Sequence changes in a minibinder against a DUF2971 protein

The target was a DUF2971 domain-containing protein from Stenotrophomonas: MDRAWVQKVISVLSVARRSDLTFYDAIEARGANLPSKLYKLRGCTDFSFENLANATIHLSPASEFNDPYDTAFCADPGFLSRNSFVFGAPDNNNADDRLQQGSAPPNSLSVLVDELRDSYKICSFTERLDSILMWSHYADNHRGFAMEYDFTTCHRNDYPSLCLWPVAYTDCLLDITEVLAAAMNDKDDVNHAFTMAASLCKARDWTYEQEWRIVYPDDRTRRCMALPAPLKAVHLGARISADNALRIRDICAASGIPVHTMALSRQEYRMESHLPAG

The starting design was a 69-residue minibinder: MKESISVKLEKGTFAEMFEAMFILLQLLFNSEEEKYKELGKNYYPAEFNLTTDEDGDLYMVMQLKKKKQ

Predicted complex (target, then binder):
Amino acid sequence: MDRAWVQKVISVLSVARRSDLTFYDAIEARGANLPSKLYKLRGCTDFSFENLANATIHLSPASEFNDPYDTAFCADPGFLSRNSFVFGAPDNNNADDRLQQGSAPPNSLSVLVDELRDSYKICSFTERLDSILMWSHYADNHRGFAMEYDFTTCHRNDYPSLCLWPVAYTDCLLDITEVLAAAMNDKDDVNHAFTMAASLCKARDWTYEQEWRIVYPDDRTRRCMALPAPLKAVHLGARISADNALRIRDICAASGIPVHTMALSRQEYRMESHLPAG
Amino acid sequence: MKESISVKLEKGTFAEMFEAMFILLQLLFNSEEEKYKELGKNYYPAEFNLTTDEDGDLYMVMQLKKKKQ
Repeated sequence: MDRAWVQKVISVLSVARRSDLTFYDAIEARGANLPSKLYKLRGCTDFSFENLANATIHLSPASEFNDPYDTAFCADPGFLSRNSFVFGAPDNNNADDRLQQGSAPPNSLSVLVDELRDSYKICSFTERLDSILMWSHYADNHRGFAMEYDFTTCHRNDYPSLCLWPVAYTDCLLDITEVLAAAMNDKDDVNHAFTMAASLCKARDWTYEQEWRIVYPDDRTRRCMALPAPLKAVHLGARISADNALRIRDICAASGIPVHTMALSRQEYRMESHLPAG
Repeated sequence: MKESISVKLEKGTFAEMFEAMFILLQLLFNSEEEKYKELGKNYYPAEFNLTTDEDGDLYMVMQLKKKKQ
């Protein structure tokens, strides 16, 4: 899958002092490339069954993610060094560099990363239903299930139309040197859309996830939200227990949602979804 | 002549700034108030700036760009 268009979206969102591109250009590019199917993989728990039954999602702050690089950003080491009075040491290690957090300047890069990570909450979706690794990682070693959503039917005033974005996969962290330089020169010249771009950058090793994120302001009081995108199908993991399969089928029957079963492909390293005849 | 809409911030934290950007987009695209509906017909969002007024009050400002005729 070609995600080159995502880098263009990130560049539009991260420009400190603008080009001819606008935030609306990013919205249009997203809309032109929104897939008709996005999946959320879950283990079988009372909480995930409640999300399924109530058509809700759970959003988590970025500080709870397992990848210490997720949502991090960097600046040019020379720039940081020349301005070390303001920003502290030119360092981009996340949690491990927080040894002197209480003594760090307020604008140190590590403090900015922490503050940004605490400002929003995320729910992750994937374009992929066939990934062996994703079923292992996110669906309790193939014992869980996947929910299939169609975000293309969301109306303009549904919140996913404003905050569902693709993840950009790169070898390098998002570089905010120009944003920092603009902020030092004239605070009013900073385009704060870069904060959204920072939430969407991930290491190239994760490219197989083909992730999309709902990125929503975190007010610390609401972590479950109604999801207006229709649930089109549920896909049971290849190792799901009979009891959990029955429970999911009962929940889905109440809303007329078809239930598929995942199986191993006979010839390729991928999972396949099959709709039972009865 | 530039058009914009703004939201006042209390502390200027990243959380306030992110929420303000979301509120401003909702106002432009989804408000029932005639002022914002008229703006949404004629303008789209360009960028988000932080500004301070004469009284020292802090605002997130969404700059608008006029749609084609």

All structures, and the effect of every change, were inferred from computational predictions rather than measured.

The first design carried F48S: probably a far worse binder, by the prediction. On the binder's second strand, F48 had rested against target F23 while its backbone hydrogen-bonded to target N191 and H192. With serine, the binder could not be placed reliably. Serine has the same backbone groups, so the ring presumably helped seat the strand.

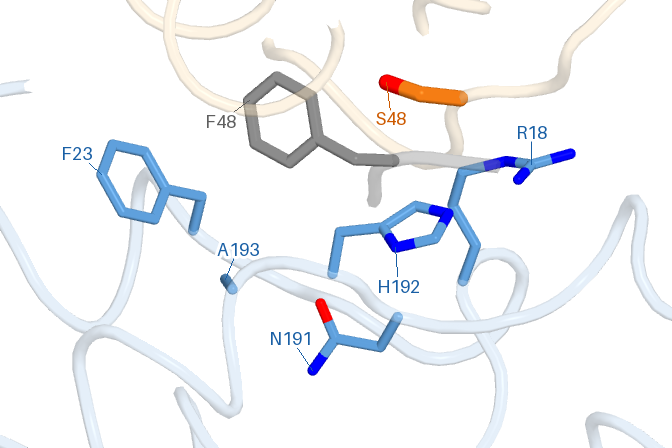
F48S is shown with target F23, N191 and H192, with the old side chain gray, the new one orange and target residues blue. Each close-up shows one of several predicted models, with close polar atoms joined by dashes; only those that persist from model to model count as bonds in the text.

According to the prediction, Y44H made the binder better at holding the target. Histidine lay against target Y24, as tyrosine had, so the local contacts did not explain the gain. Further along the second strand, binder E47 picked up a salt bridge to target R17, which may have contributed. This design became the incumbent.

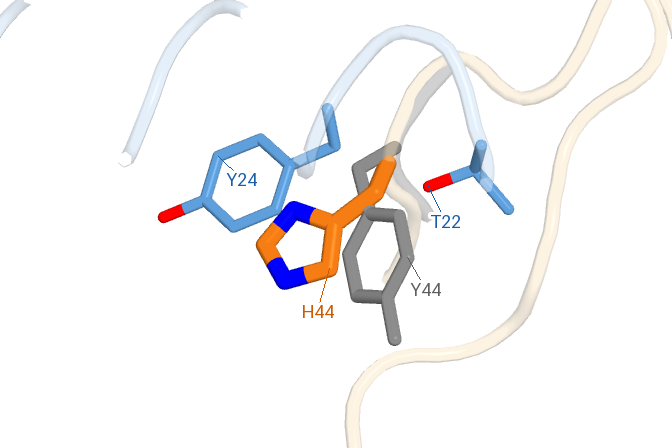
Y44H is shown beside target T22 and Y24.

The N30S/H44N variant showed essentially unchanged predicted binding. On the first helix, S30 still touched target N157 but lacked the asparagine's hydrogen bonds to the backbone of target R156 and N157. Binder N44 stayed against target Y24, while the E47 salt bridge disappeared. Those polar contacts seemed dispensable, unless the two changes offset each other. The incumbent stood.

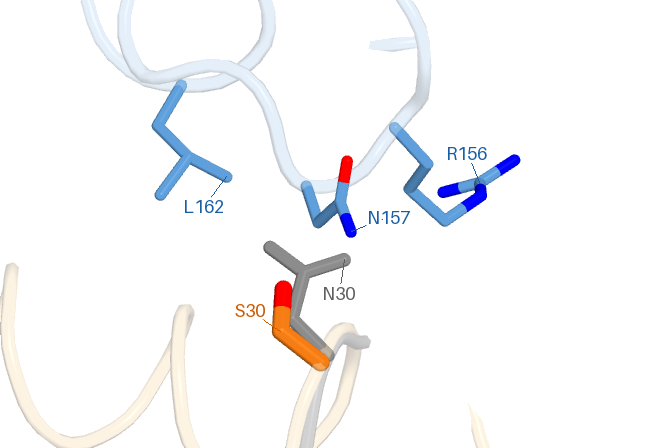
N30S is shown near target R156, N157 and L162.

With M17N/F48Y present, the binder's hold was expected to loosen greatly. Helix residue M17 had leaned on target H192, and F48 on target F23, but the variant gave no trustworthy arrangement to inspect. Both changes put polar groups on formerly nonpolar side chains, which may have been costly to bury, though neither could be blamed alone.

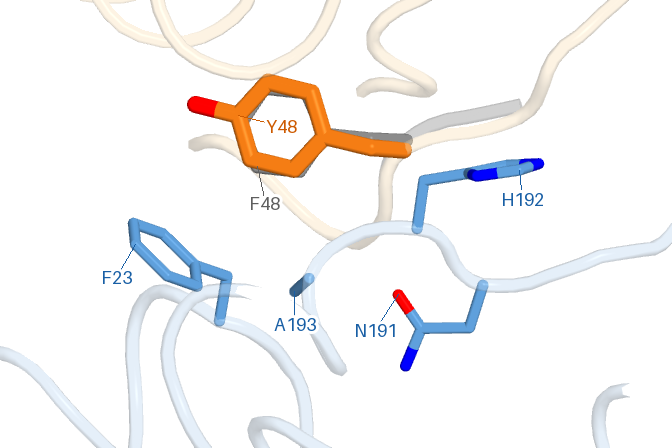
F48Y is shown with target F23, N191, H192 and A193.

Next came F29S, predicted to be a worse binder. The phenylalanine had reached from the helix to target I27, R156 and L162, whereas serine only grazed R156, N157 and L162. Binder N30 also lost its hydrogen bond to target R156, P45 its packing against target Y24, and E47 its salt bridge. Serine was probably too small and polar to cover this partly hydrophobic patch.

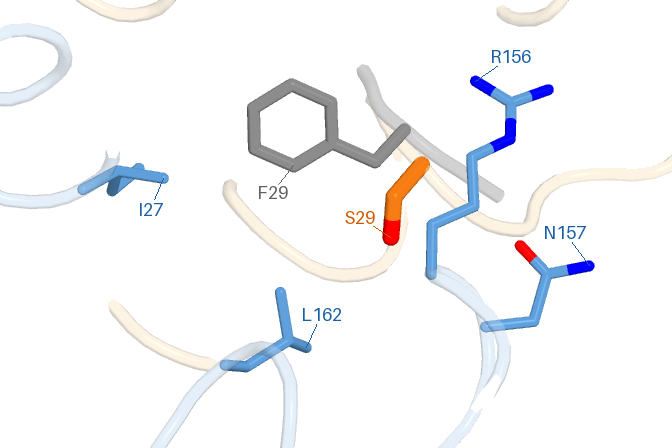
F29S is shown among target I27, R156, N157 and L162.

The prediction had M17I/E47Y making the binder better at holding the target. Isoleucine kept the methionine's contact with target H192. Tyrosine stayed against target N191 and exchanged the salt bridge to target R17 for packing and a hydrogen bond with target R18. Elsewhere, binder F14 reached target F194, while N30 and N49 lost hydrogen bonds to the target backbone at R156 and V190. A less flexible side chain at 17 or a ring alongside arginine could have helped, but their effects were not separated. Both were carried forward in the new incumbent.

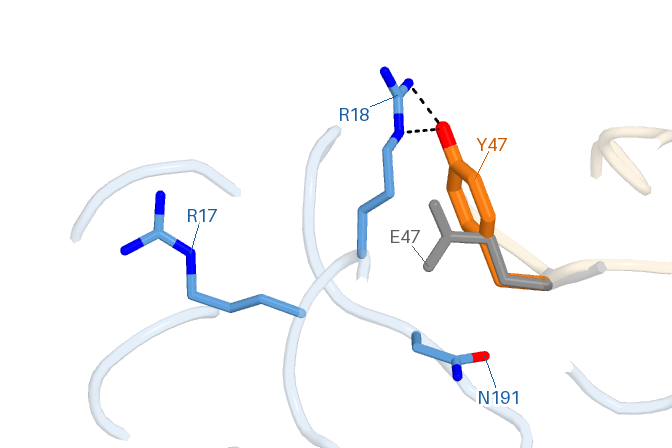
E47Y is shown with target R17, R18 and N191.

The F29Y variant showed about the same modelled binding as that incumbent. The ring remained on target L162 and traded target I27 for R156. This site apparently tolerated a hydroxyl as long as the aromatic bulk remained. The change was not kept.

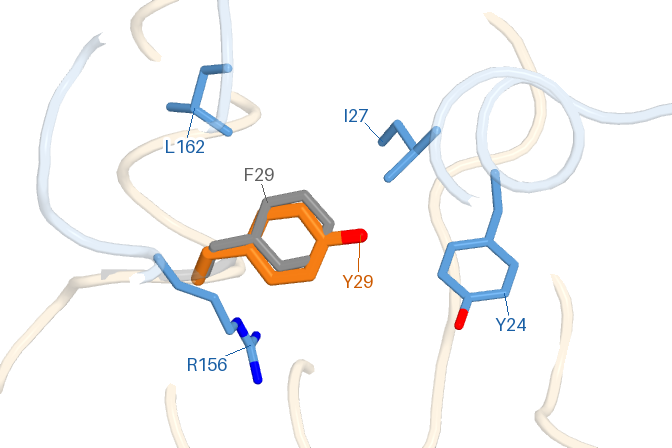
F29Y is shown near target Y24, I27, R156 and L162.

With Y47F in place, the binder's grip was predicted to hold steady. Removing the hydroxyl removed the hydrogen bond to target R18, but the ring still met R18 and N191 and now also touched target R17, D189 and V190. Binder F48 lost its backbone hydrogen bond to N191. Either those bonds mattered little or the broader packing compensated. Tyrosine was retained.

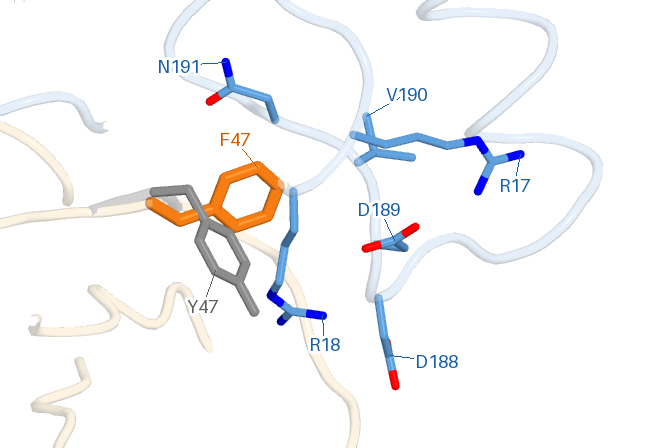
Y47F is shown with target R17, R18, D189, V190 and N191.

A15T followed, computed to be a roughly neutral change. Threonine sat against target S119 just as alanine had, suggesting room for a slightly larger side chain on this part of the helix. Binder N30 regained its hydrogen bond to target R156, and F14 left target F194. Alanine stayed.

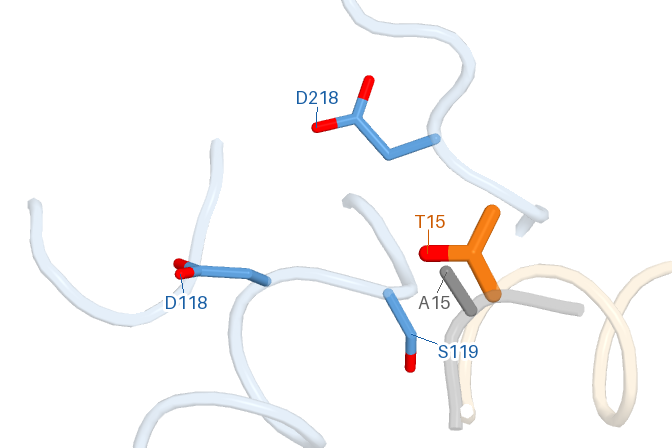
A15T is shown beside target D118, S119 and D218.

By the prediction, Q26S left the binder no better or worse at holding the target. Glutamine had lain against target L162, which the shorter serine scarcely reached, so that helix contact probably contributed little. The incumbent was unchanged.

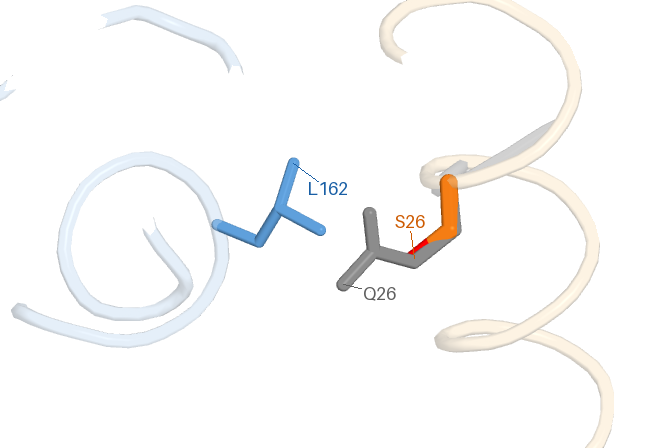
Q26S is shown with target L162.

The F18L variant showed improved predicted binding. Leucine occupied the same largely hydrophobic pocket as phenylalanine, formed by target Y120, M196, V215, Y216 and P217. Its helix neighbours shifted: binder F14 exchanged target F194 for Y120, and M21 moved from target H192 to A193 and M196. The more compact, branched side chain may have let the helix settle while still filling the pocket. This design became the incumbent.

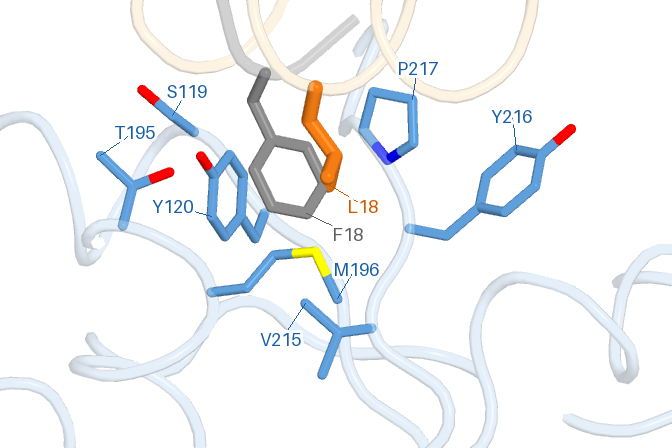
F18L is shown among target Y120, M196, V215, Y216 and P217.

Once F14Y/Q26F was introduced, the modelled hold loosened. Y14 kept target L112, E115 and L116 but lost the phenylalanine's contacts with Y120 and T195, and position 26 moved from target L162 to N157. Binder L18 also lost target V215, although F22 gained target M196 and Y47 gained target R18. The hydroxyl at 14 may have disturbed the helix's seating, but the added bulk at 26 could equally have been responsible.

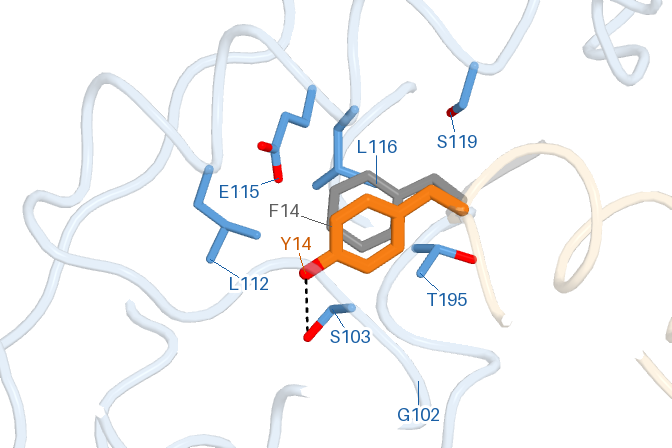
F14Y is shown with target L112, E115, L116 and T195.

Then came L18K/E19R, predicted to be a worse binder. Of the leucine's partners, lysine kept only target Y120. R19 touched target P217, as glutamate had, and added a hydrogen bond to the backbone of target D218. Binder F14 lost Y120, and M21 slipped back to target H192. A charge in the hydrophobic pocket was the likelier culprit, although neither change was tested alone.

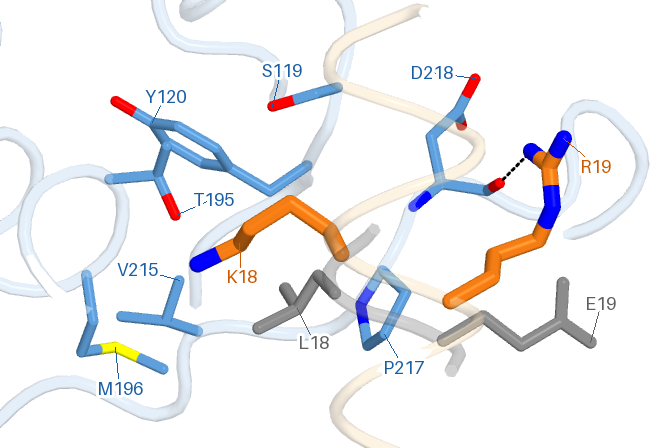
L18K/E19R is shown near target Y120, M196, P217 and D218.

According to the prediction, L18M made the binder worse at holding the target. Methionine retained target Y120, M196 and P217 but missed V215 and Y216, and binder F14 again lost Y120. Hydrophobicity alone seemed insufficient, with the unbranched chain fitting the pocket less well than leucine.

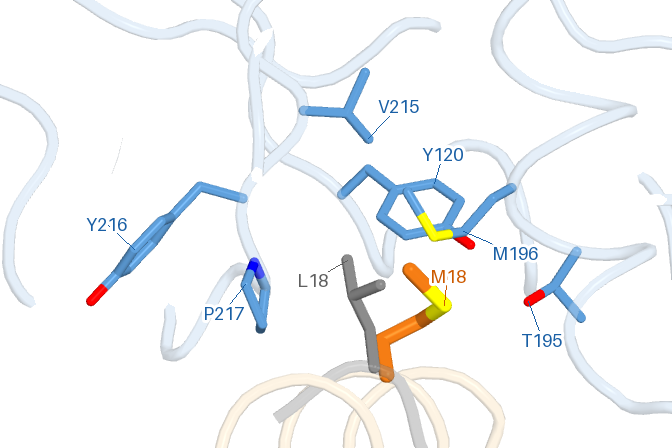
L18M is shown among target Y120, M196, V215, Y216 and P217.

The best design overall was M17I/F18L/Y44H/E47Y, which had a confidently modelled interface and was predicted to bind far better than the start: MKESISVKLEKGTFAEILEAMFILLQLLFNSEEEKYKELGKNYHPAYFNLTTDEDGDLYMVMQLKKKKQ

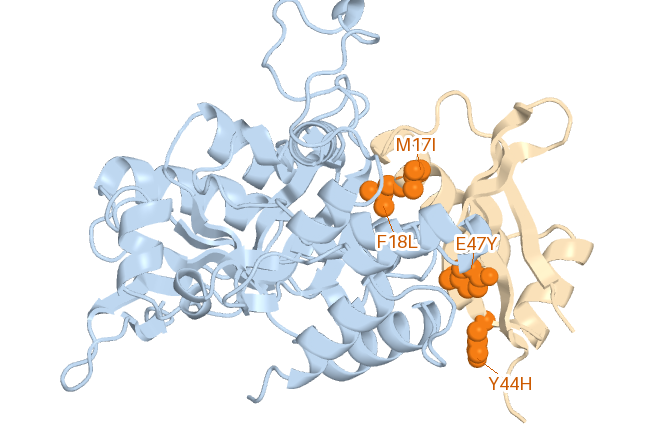
The final complex is shown with the target pale blue, the binder pale orange and the side chains changed by M17I/F18L/Y44H/E47Y as orange spheres.

Taken together, the predictions favored a largely hydrophobic helix face beside a strand that hydrogen-bonded through its backbone to target F23, Y24, N191 and H192. On the helix, they preferred leucine to phenylalanine or methionine at binder position 18, in the pocket around target Y120 and M196, and an aromatic ring at 29, near target I27 and R156. Binder F14, I17, M21, F22 and L25 completed that nonpolar face, though none was varied alone. On the strand, they favored phenylalanine at 48 against target F23, histidine over tyrosine at 44, and, alongside I17, either tyrosine or phenylalanine at 47. Binder positions 15, 26 and 30 tolerated small polar residues, and individual side-chain hydrogen bonds seemed to matter less than packing. The predictions argued against shrinking F29 or F48 to serine and, on the less certain evidence of paired changes, against polarity or charge at 14, 17, 18 and 48, arginine at 19, or a bulky ring at 26.